Client: The target is 2-hydroxychromene-2-carboxylate isomerase from Alphaproteobacteria.

Target sequence: MNKKTIDIYIDFKSPYAYLALEPSIIFAKKNKLNINWLPYVLEIPDFLGSAEVDNNGNVIKSKRNAHQWRRVKYSYMDCRRYANAKSMIVRGPQKIWNTKLISIALLWTKKNNNNKHTLSFIKHVFEKFWRREYDLENIEIICNTLKNIGLDSNGFKKWSKENGKKELNLIIDKAHKKGVFGVPSYFIGNELFWGREQIPMIKARISGDYSKLI

Starting nanobody sequence: EVQLVESGGGLVQPGGSLRLSCAASGFTLSKYIMSWVRQAPGKGLEWIGRIFSRGIVAYNPSLESLVTISRDNSKNTLYLQMNSLRAEDTATYYCARLDPYLLLFGLPGFDYWGQGTTVTVSS

A model of the two together, with the target as the first chain:
């Protein structure tokens, strides 16, 4: 008998997707759910997010005004409150990263239908990236990660240039049609739940017991 | 400077059709998630739908059969086609840009709004 599946959309550049990783895994295990990890690339224009900062956090180059900077700083401070409560390291990135290539790599891990490879990849990339220890735009670094978990990196390199891009686009277009525009996003069947704070509601939906939400 | 200007509102009879426009300046429309939102007199905001950079549209399910969102990238303009209009569609209609920085954190919100255009459906 196959377990029910929960679809979970993630983007490695989302700090809330990272914060949701462990709670989502624990939730799925306790509720006997299979996780179908899906990439989603947040639609953030590169030129809008092209701020660069030095290692001390000083702005080197920015197209943001003062108000936009205050919103970004508050959002990272809020993420750090949650991360500190979990003893996780979340270092705000020095730029808005392009996560298309790493998302294609996520799809590559799934081609062998091996959940251990996919989860190992997700955990490694999230942890290293949010420690500022991973260039997820660098194909050679990505290939080394794939190789270290036992996956064909040369095949990925070839596949990522055309068919991988097409597959990613199809997944994202489907997500958009289903109402996804942010991460983490969860699906049980056709029902969308957005944000890690929705985990208690998903549990209630599965069990039929809403008494603890009051 | 980012600006959004809606136009095309007015008086229409029930069962009629209307096409609203949202002219964008100061940014490339197709590189952002854009939305149509409306507010009926004395009511809260109601989301109509959003269009993504690749042209996929997600609609409020209750309105999907009545509306079509499209854009013309050469004119940097967003459109809302409304058909089979009813008295309850009387509202001020706004186009709005999703805030890409809030989106990074999985938070909803718009960073720029138009002034709105009013649609009145009356027999």
């Amino acid at each position: 008998m196959n377990k029910k599946t929960i679809d979970i959309y993630i983007d490695f550049k989302s700090p809330y997707a990272y914060l949701a990783l462990e709670p989502s895994i624990i939730f799925a295990k306790k509720n006997k759910l299979n996780i179908n990890w899906l990439p989603y690339v947040l639609e953030i224009p590169d030129f809008l997010g092209s701020a660069e900062v030095d290692n001390n956090g000083n702005v080197i180059k920015s197209k943001r005004n003062a108000h936009q900077w205050r919103r970004v700083k508050y959002s990272y401070m809020d993420c750090r409150r949650y991360a500190n409560a979990k003893s996780m390291i979340v270092r705000g990135p020095q730029k808005i990263w392009n996560t298309k290539l790493i998302s294609i790599a996520l799809l590559w891990t799934k081609k062998n239908n091996n959940n251990k490879h996919t989860l190992s990849f997700i955990k490694h990339v999230f942890e290293k990236f949010w420690r500022r220890e991973y260039d997820l735009e660098n194909i050679e670094i990505i290939c080394n990660t794939l190789k270290n978990i036992g996956l064909d990196s040369n095949g990925f390199k070839k596949w990522s240039k055309e068919n991988g891009k097409k597959e990613l686009n199809l997944i994202i277009d489907k997500a958009h049609k289903k109402g996804v525009f942010g991460v983490p996003s969860y699906f049980i069947g056709n029902e969308l739940f957005w944000g890690r704070e929705q985990i208690p509601m998903i549990k209630a939906r599965i069990s039929g017991d809403y008494s603890k939400l009051i | 400077e980012v600006q959004l200007v809606e136009s095309g509102g007015g008086l229409v009879q029930p069962g009629g059709s209307l096409r609203l426009s949202c002219a964008a300046s100061g940014f490339t429309l197709s590189k952002y998630i854009m939305s149509w939102v409306r507010q009926a007199p004395g009511k809260g905001l109601e989301w109509i739908g959003r269009i993504f950079s690749r042209g996929i549209v997600a609609y409020n399910p209750s309105l999907e059969s009545l509306v079509t969102i499209s854009r013309d990238n050469s004119k940097n303009t967003l459109y809302l086609q409304m058909n089979s209009l009813r008295a309850e569609d009387t509202a001020t209609y706004y186009c709005a840009r999703l805030d890409p920085y809030l989106l990074l954190f999985g938070l909803p919100g718009f960073d720029y709004w138009g002034q709105g255009t009013t649609v009145t459906v009356s027999s």

Consultant: Every structure and binding outcome here is predicted, and none is measured.

Client: The first round swaps R50Y and L107N into the nanobody. R50 rests on target F181, and L107 grazes target W194. What happens to binding?

Consultant: It is predicted to stay about level, so the starting design remains the running best. Y50 and N107 keep those contacts, and binder P108 now also reaches target F181. Position 50 apparently does not need a charge to cover that ring.

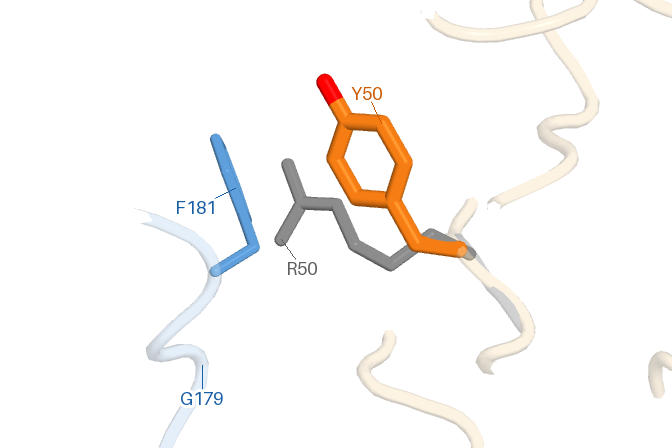
R50Y beside target G179 and F181, with the old side chain gray, the new one orange and target residues blue. Only one of the repeated predictions is pictured each time, with dashes for its possible hydrogen bonds; the text follows the consensus of the predictions, so the two can differ.

Client: Next come L103F, F105N and L107I. L103 touches target F181, F105 nestles among target P15, Y16, S75, Y76 and C79, and L107 skims W194. Is affinity gained or lost?

Consultant: Predicted affinity drops sharply, and no reliable bound pose emerges. Small, polar asparagine probably fills the phenylalanine's partly aromatic pocket poorly, though the other swaps may contribute.

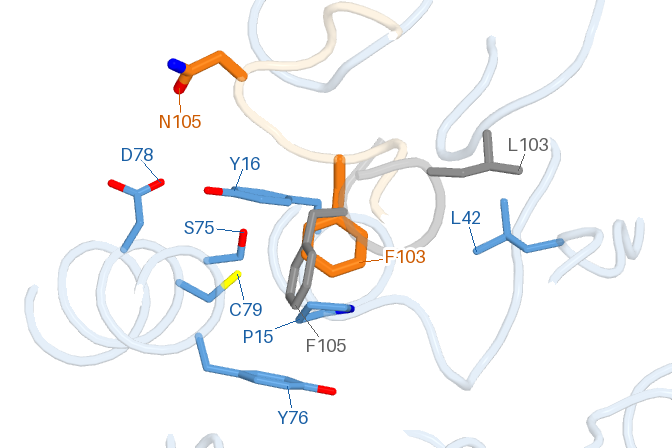
F105N and L103F laid onto the earlier pose, near target P15, Y16, L42 and Y76.

Client: Would R54Y with F105L improve on the running best? R54 lies against target N169 and forms a salt bridge with target D173, while F105 occupies that pocket.

Consultant: No, the prediction is a large step backward, with no dependable placement. Tyrosine gives up the charge pairing, and leucine lacks phenylalanine's broad, flat face. Either could be responsible.

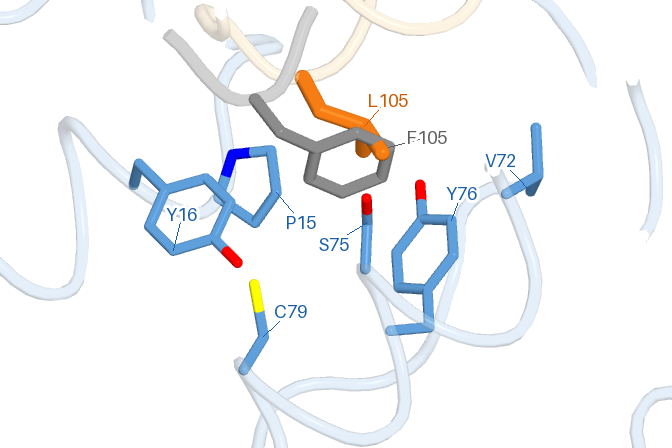
F105L among target P15, Y16, S75, Y76 and C79.

Client: How does binding respond to F52Y, Y101F and L103A? F52 meets target E43, H176 and F181, the last shared with L103. Y101 touches target L48, R64, Q68 and V72, hydrogen bonding to R64.

Consultant: Binding is expected to deteriorate badly, and the new contacts are uncertain. Alanine would cover less of F181, position 101 loses its hydrogen-bonding group, and position 52 must accommodate one. Their effects cannot be separated.

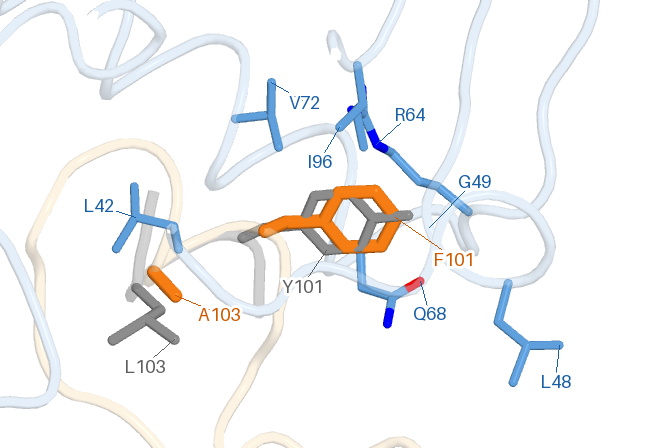
Y101F and L103A with target L42, L48, R64, Q68 and V72.

Client: R54G and L107I replace the arginine paired with target D173 and the leucine brushing target W194. Does affinity rise or fall?

Consultant: It falls steeply in the prediction, leaving no trustworthy pose. Since L107 makes so little contact, I suspect the glycine, which cannot form the salt bridge and may loosen the CDR2 loop.

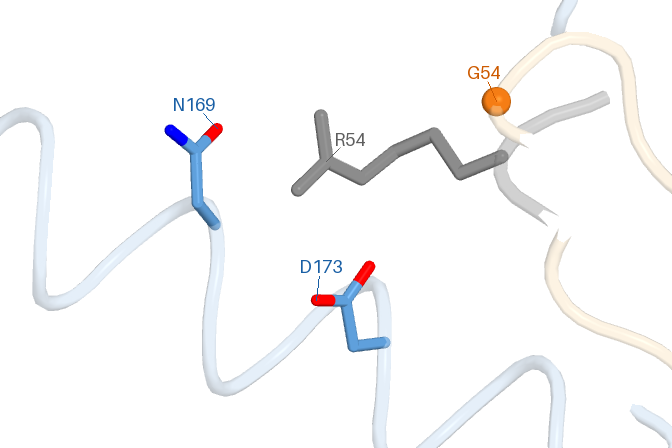
R54G beside target N169 and D173.

Client: Are S53T, Y101L and P108L an improvement? S53 hydrogen bonds to target E43 through backbone and side chain, Y101 bonds to target R64, and P108 sits on target W194.

Consultant: No, they are predicted to be roughly equal and are not kept. T53 retains both bonds. L101 touches R64 and V72 without a hydrogen bond, and L108 spans F181 and W194 as binder L98 leaves F181. The bond to R64 looks dispensable, unless the other swaps compensate.

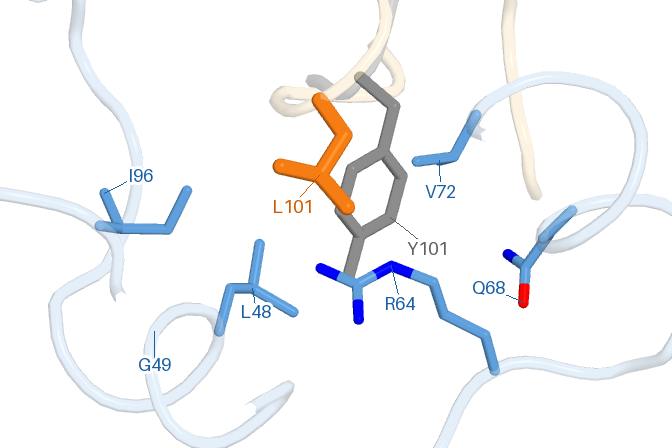
Y101L near target L48, R64, Q68 and V72.

Client: What happens with Y101Q and L104A? Y101 lies in the target patch around L48 and V72, and L104 leans on target K13.

Consultant: Modelled binding deteriorates greatly, with no convincing pose. Both swaps take hydrophobic surface from CDR3, which may leave that loop too little to bury.

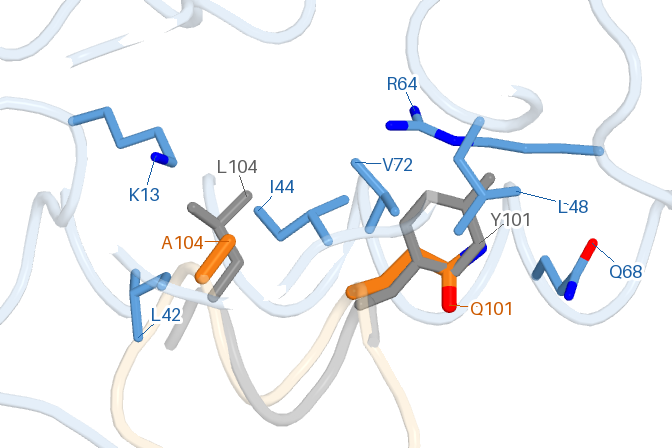
Y101Q and L104A with target K13, I44, L48, R64 and V72.

Client: Do R54S, I56V and Y101F gain or lose affinity? R54 pairs with target D173, I56 lies along target D173, H176 and K177, and Y101 bonds to target R64.

Consultant: They lose a great deal of predicted affinity, and the binder's position is unresolved. Removing R54 again accompanies a loss, which points toward the salt bridge without isolating it.

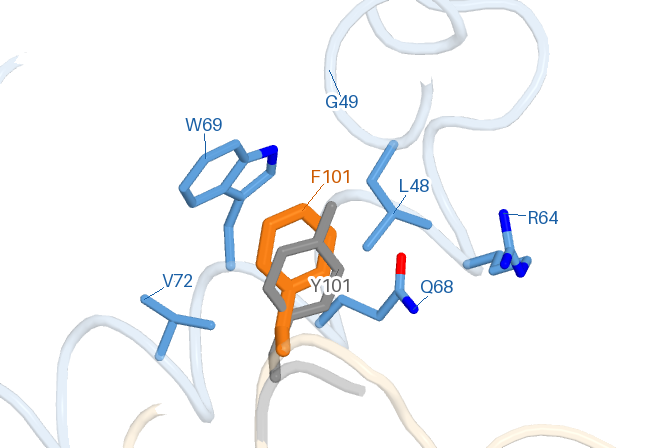
Y101F beside target L48, R64, Q68, W69 and V72.

Client: Would F52Y, L104T and G106Y beat the running best? F52 contacts target E43, H176 and F181, L104 meets target K13, and G106 just reaches target V183 and W194.

Consultant: No, they are a major computed setback, without a credible pose. A ring in place of glycine could crowd or reshape CDR3, and threonine offers less nonpolar surface to the lysine's carbon chain.

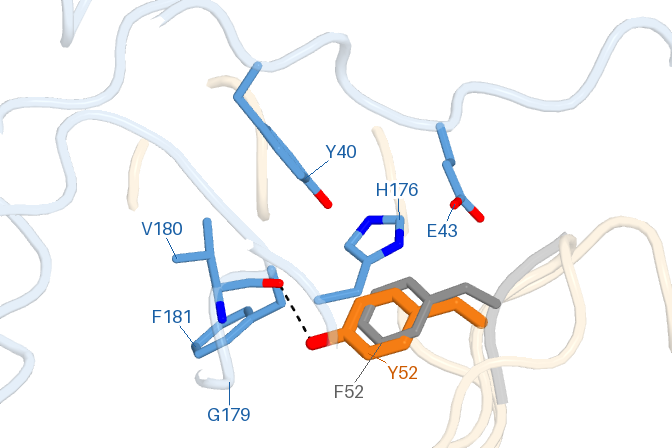
F52Y among target Y40, E43, H176, V180 and F181.

Client: What do Y32W, R54H and L107Y do to binding? Y32, in CDR1, rests on target P45 and F47, R54 pairs with target D173, and L107 grazes target W194.

Consultant: Binding is predicted to deteriorate, though less severely than in the earlier losses. No clear pose is available to explain it. Histidine is shorter than arginine and mostly neutral, so it is probably a poor partner for D173.

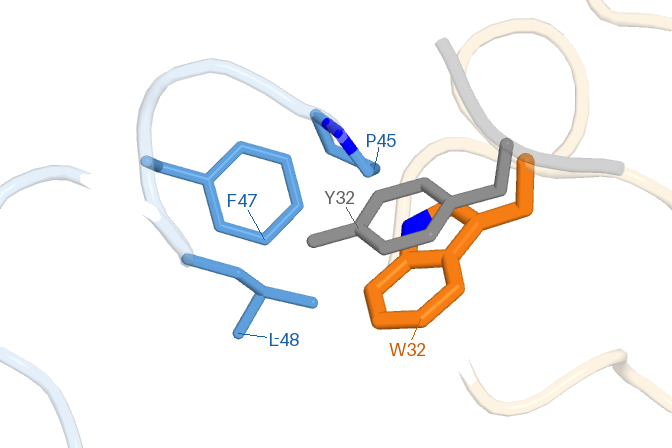
Y32W next to target P45, F47 and L48.

Client: Now take Y101L with L107R. Y101 touches target L48, R64, Q68 and V72, while L107 hardly engages target W194. Is affinity gained or lost?

Consultant: The variant gains predicted affinity and becomes the running best. L101 sits against Q68 and V72, and R107 forms a new salt bridge with target D78. Y101L previously appeared in a level result, so turning a nearly idle position into a charge pair is the likelier source of the gain.

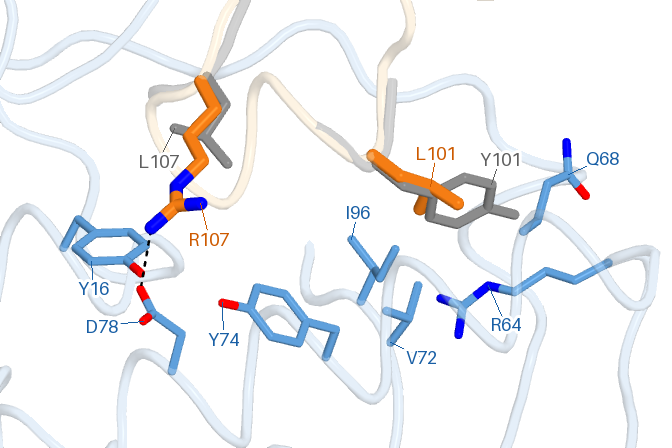
Y101L and L107R with target R64, Q68, V72 and D78.

Client: Do P100W and F105Y improve on that design? There, P100 touches target I44, P45 and L48, and F105 touches target P15, Y16, S75 and Y76.

Consultant: No, predicted binding is far weaker, and no pose is reliable. Tryptophan may be too bulky for the proline's place, or the pocket around position 105 may not accept a hydroxyl.

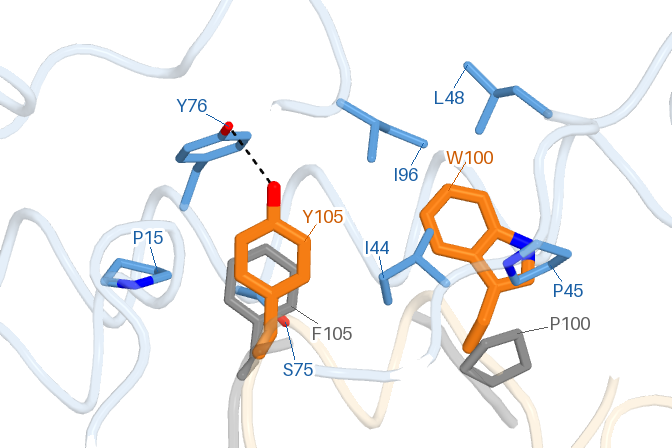
F105Y and P100W with target P15, I44, P45, L48 and Y76.

Client: What happens when the binder carries I56V and L101I? I56 lies along target D173, H176 and K177, and L101 meets target Q68 and V72.

Consultant: Binding is expected to improve, and both swaps join the running best. Each new residue keeps the same neighbors, so the contacts do not explain the gain. A subtly better fit against these helices is possible.

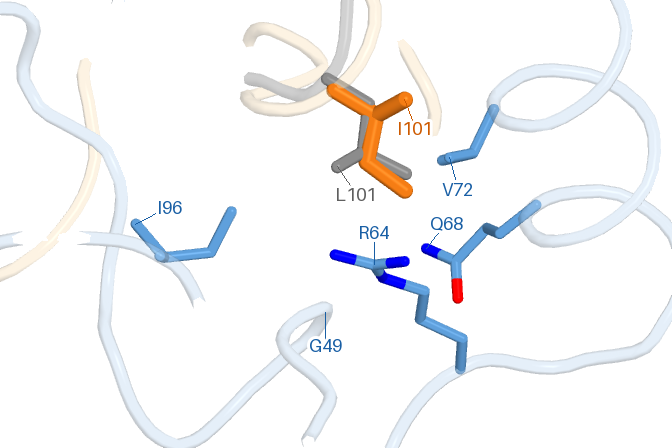
L101I near target R64, Q68, V72 and I96.

Client: Does affinity rise or fall with V56E and G106Y? V56 touches target D173, H176 and K177, and G106 skims target V183 and W194.

Consultant: Computed affinity falls sharply. E56 hydrogen bonds to H176, and Y106 reaches target Y16, W194 and E197, bonding to the last. However, E56 puts negative charge near target E43 and D173, and two salt bridges disappear: binder D99 to target R71, and binder R107 to target D78. Repulsion and a disturbed CDR3 probably outweigh the added bonds.

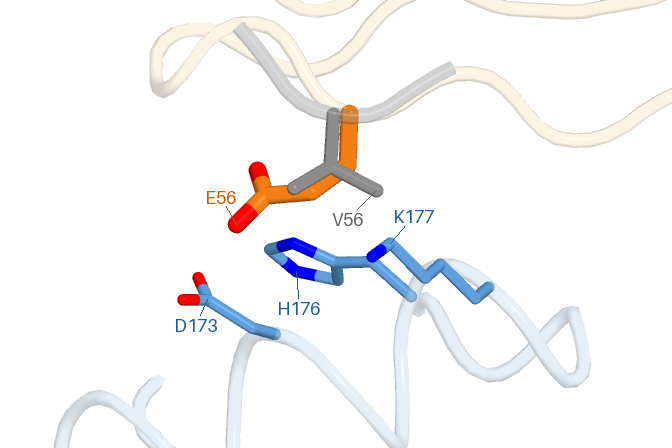
V56E beside target D173, H176 and K177.

Client: Are R50I, D99G and D111T an improvement? R50 rests on target F181, D99 pairs with target R71, and D111 has no consistent target contact.

Consultant: No, the prediction is a long step backward, with the binder's placement uncertain. Glycine removes the charge facing R71 and may slacken CDR3, although the other swaps could also matter.

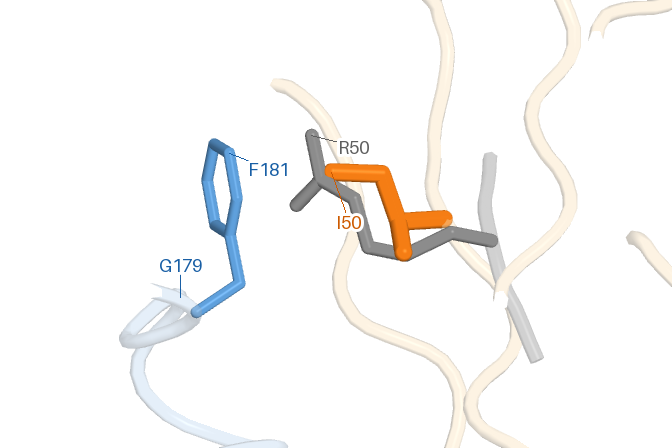
R50I beside target G179 and F181.

Client: How does binding fare with V56R and P100N? V56 sits by target D173, H176 and K177, and P100 now touches target I44 and P45.

Consultant: It is predicted to deteriorate severely, and the contacts cannot be trusted. Arginine might pair with D173, but it is long and would also neighbor the positive K177. Asparagine, meanwhile, sacrifices proline's rigidity and nonpolar ring.

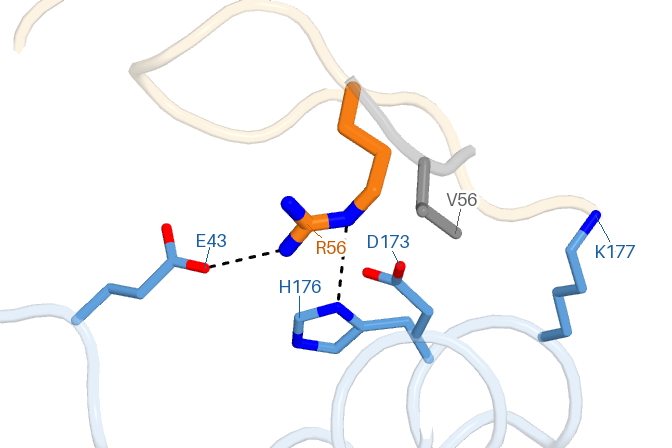
V56R with target E43, D173, H176 and K177.

Client: Do F52Y and I101F gain or lose affinity? F52 meets target E43, H176 and F181, and I101 meets target Q68 and V72.

Consultant: They lose predicted affinity. Both keep their partners, while Y52 adds a hydrogen bond to the backbone of target V180 and F101 adds target L48 and R64. Those contacts do not explain the loss. Every variant with F52Y has fared worse, so burying its hydroxyl may cost more than the bond returns.

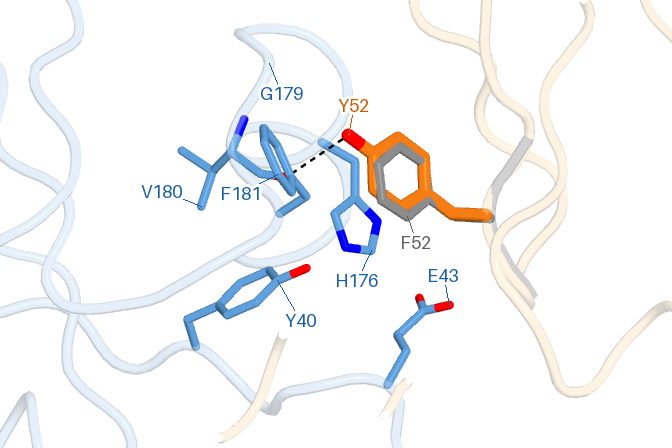
F52Y with target E43, H176, V180 and F181.

Client: Would L98P, I101L and P108L improve on the running best? L98 touches target F181, I101 touches target Q68 and V72, and P108 sits on target W194.

Consultant: Yes, they are a predicted improvement and are kept. P98 makes no steady contact, L101 lies against target L48 and V72, and L108 covers both F181 and W194. Leucine 108 may take over the packing while proline 98 stiffens the loop, but no swap is isolated. Binder R107 also loses its bridge to target D78, so that pairing appears optional.

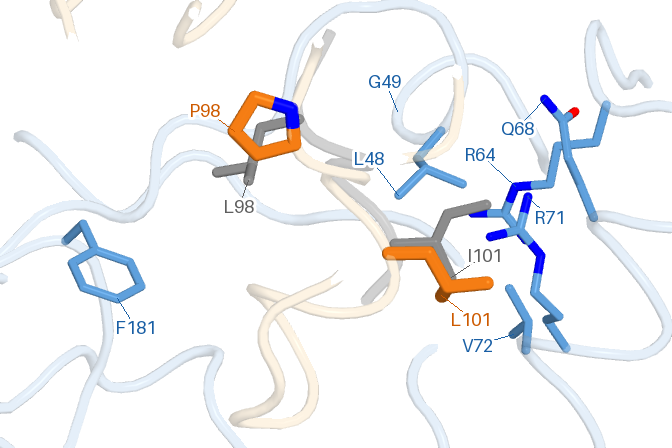
I101L and L98P with target L48, Q68, R71, V72 and F181.

Client: Which design is best overall?

Consultant: That last one, which differs from the start by I56V, L98P, Y101L, L107R and P108L. It is predicted to bind far better than the starting nanobody, with moderate confidence in the modelled interface.

Final sequence: EVQLVESGGGLVQPGGSLRLSCAASGFTLSKYIMSWVRQAPGKGLEWIGRIFSRGVVAYNPSLESLVTISRDNSKNTLYLQMNSLRAEDTATYYCARPDPLLLLFGRLGFDYWGQGTTVTVSS

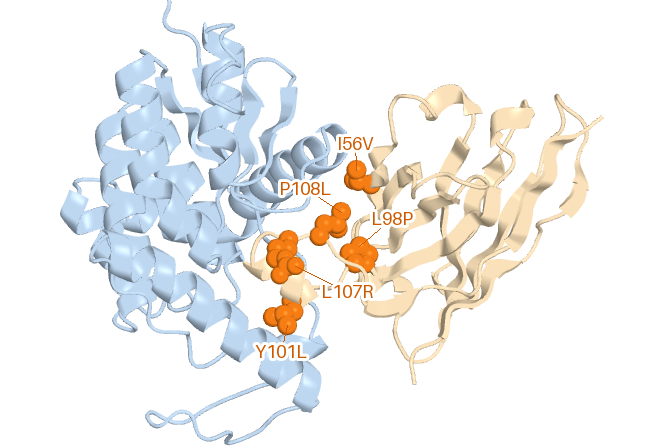
The whole final complex, with the target pale blue, the binder pale orange and side chains that differ from the start as orange spheres.

Client: What does this target want from a binder?

Consultant: The predictions favor a largely hydrophobic CDR3. That means phenylalanine at 105 in the target's Y16 and Y76 pocket, proline at 100 against target P45, and leucine or isoleucine at 101 against target V72. Leucines at 103, 104 and 108 together cover target F181, K13 and W194.

They also favor keeping the polar anchors: binder R54 with target D173, binder S53 with target E43, and binder D99 with target R71. Beside target H176, phenylalanine suits position 52 and a compact nonpolar residue suits 56. Arginine at 107 can reach target D78, though the best design does without that bridge.

They disfavor replacing binder R54, P100 or F105, shrinking L103 or L104, placing a charge at 56, and putting tyrosine at 52 or 106. Because the swaps always come in groups, each of these preferences remains an inference.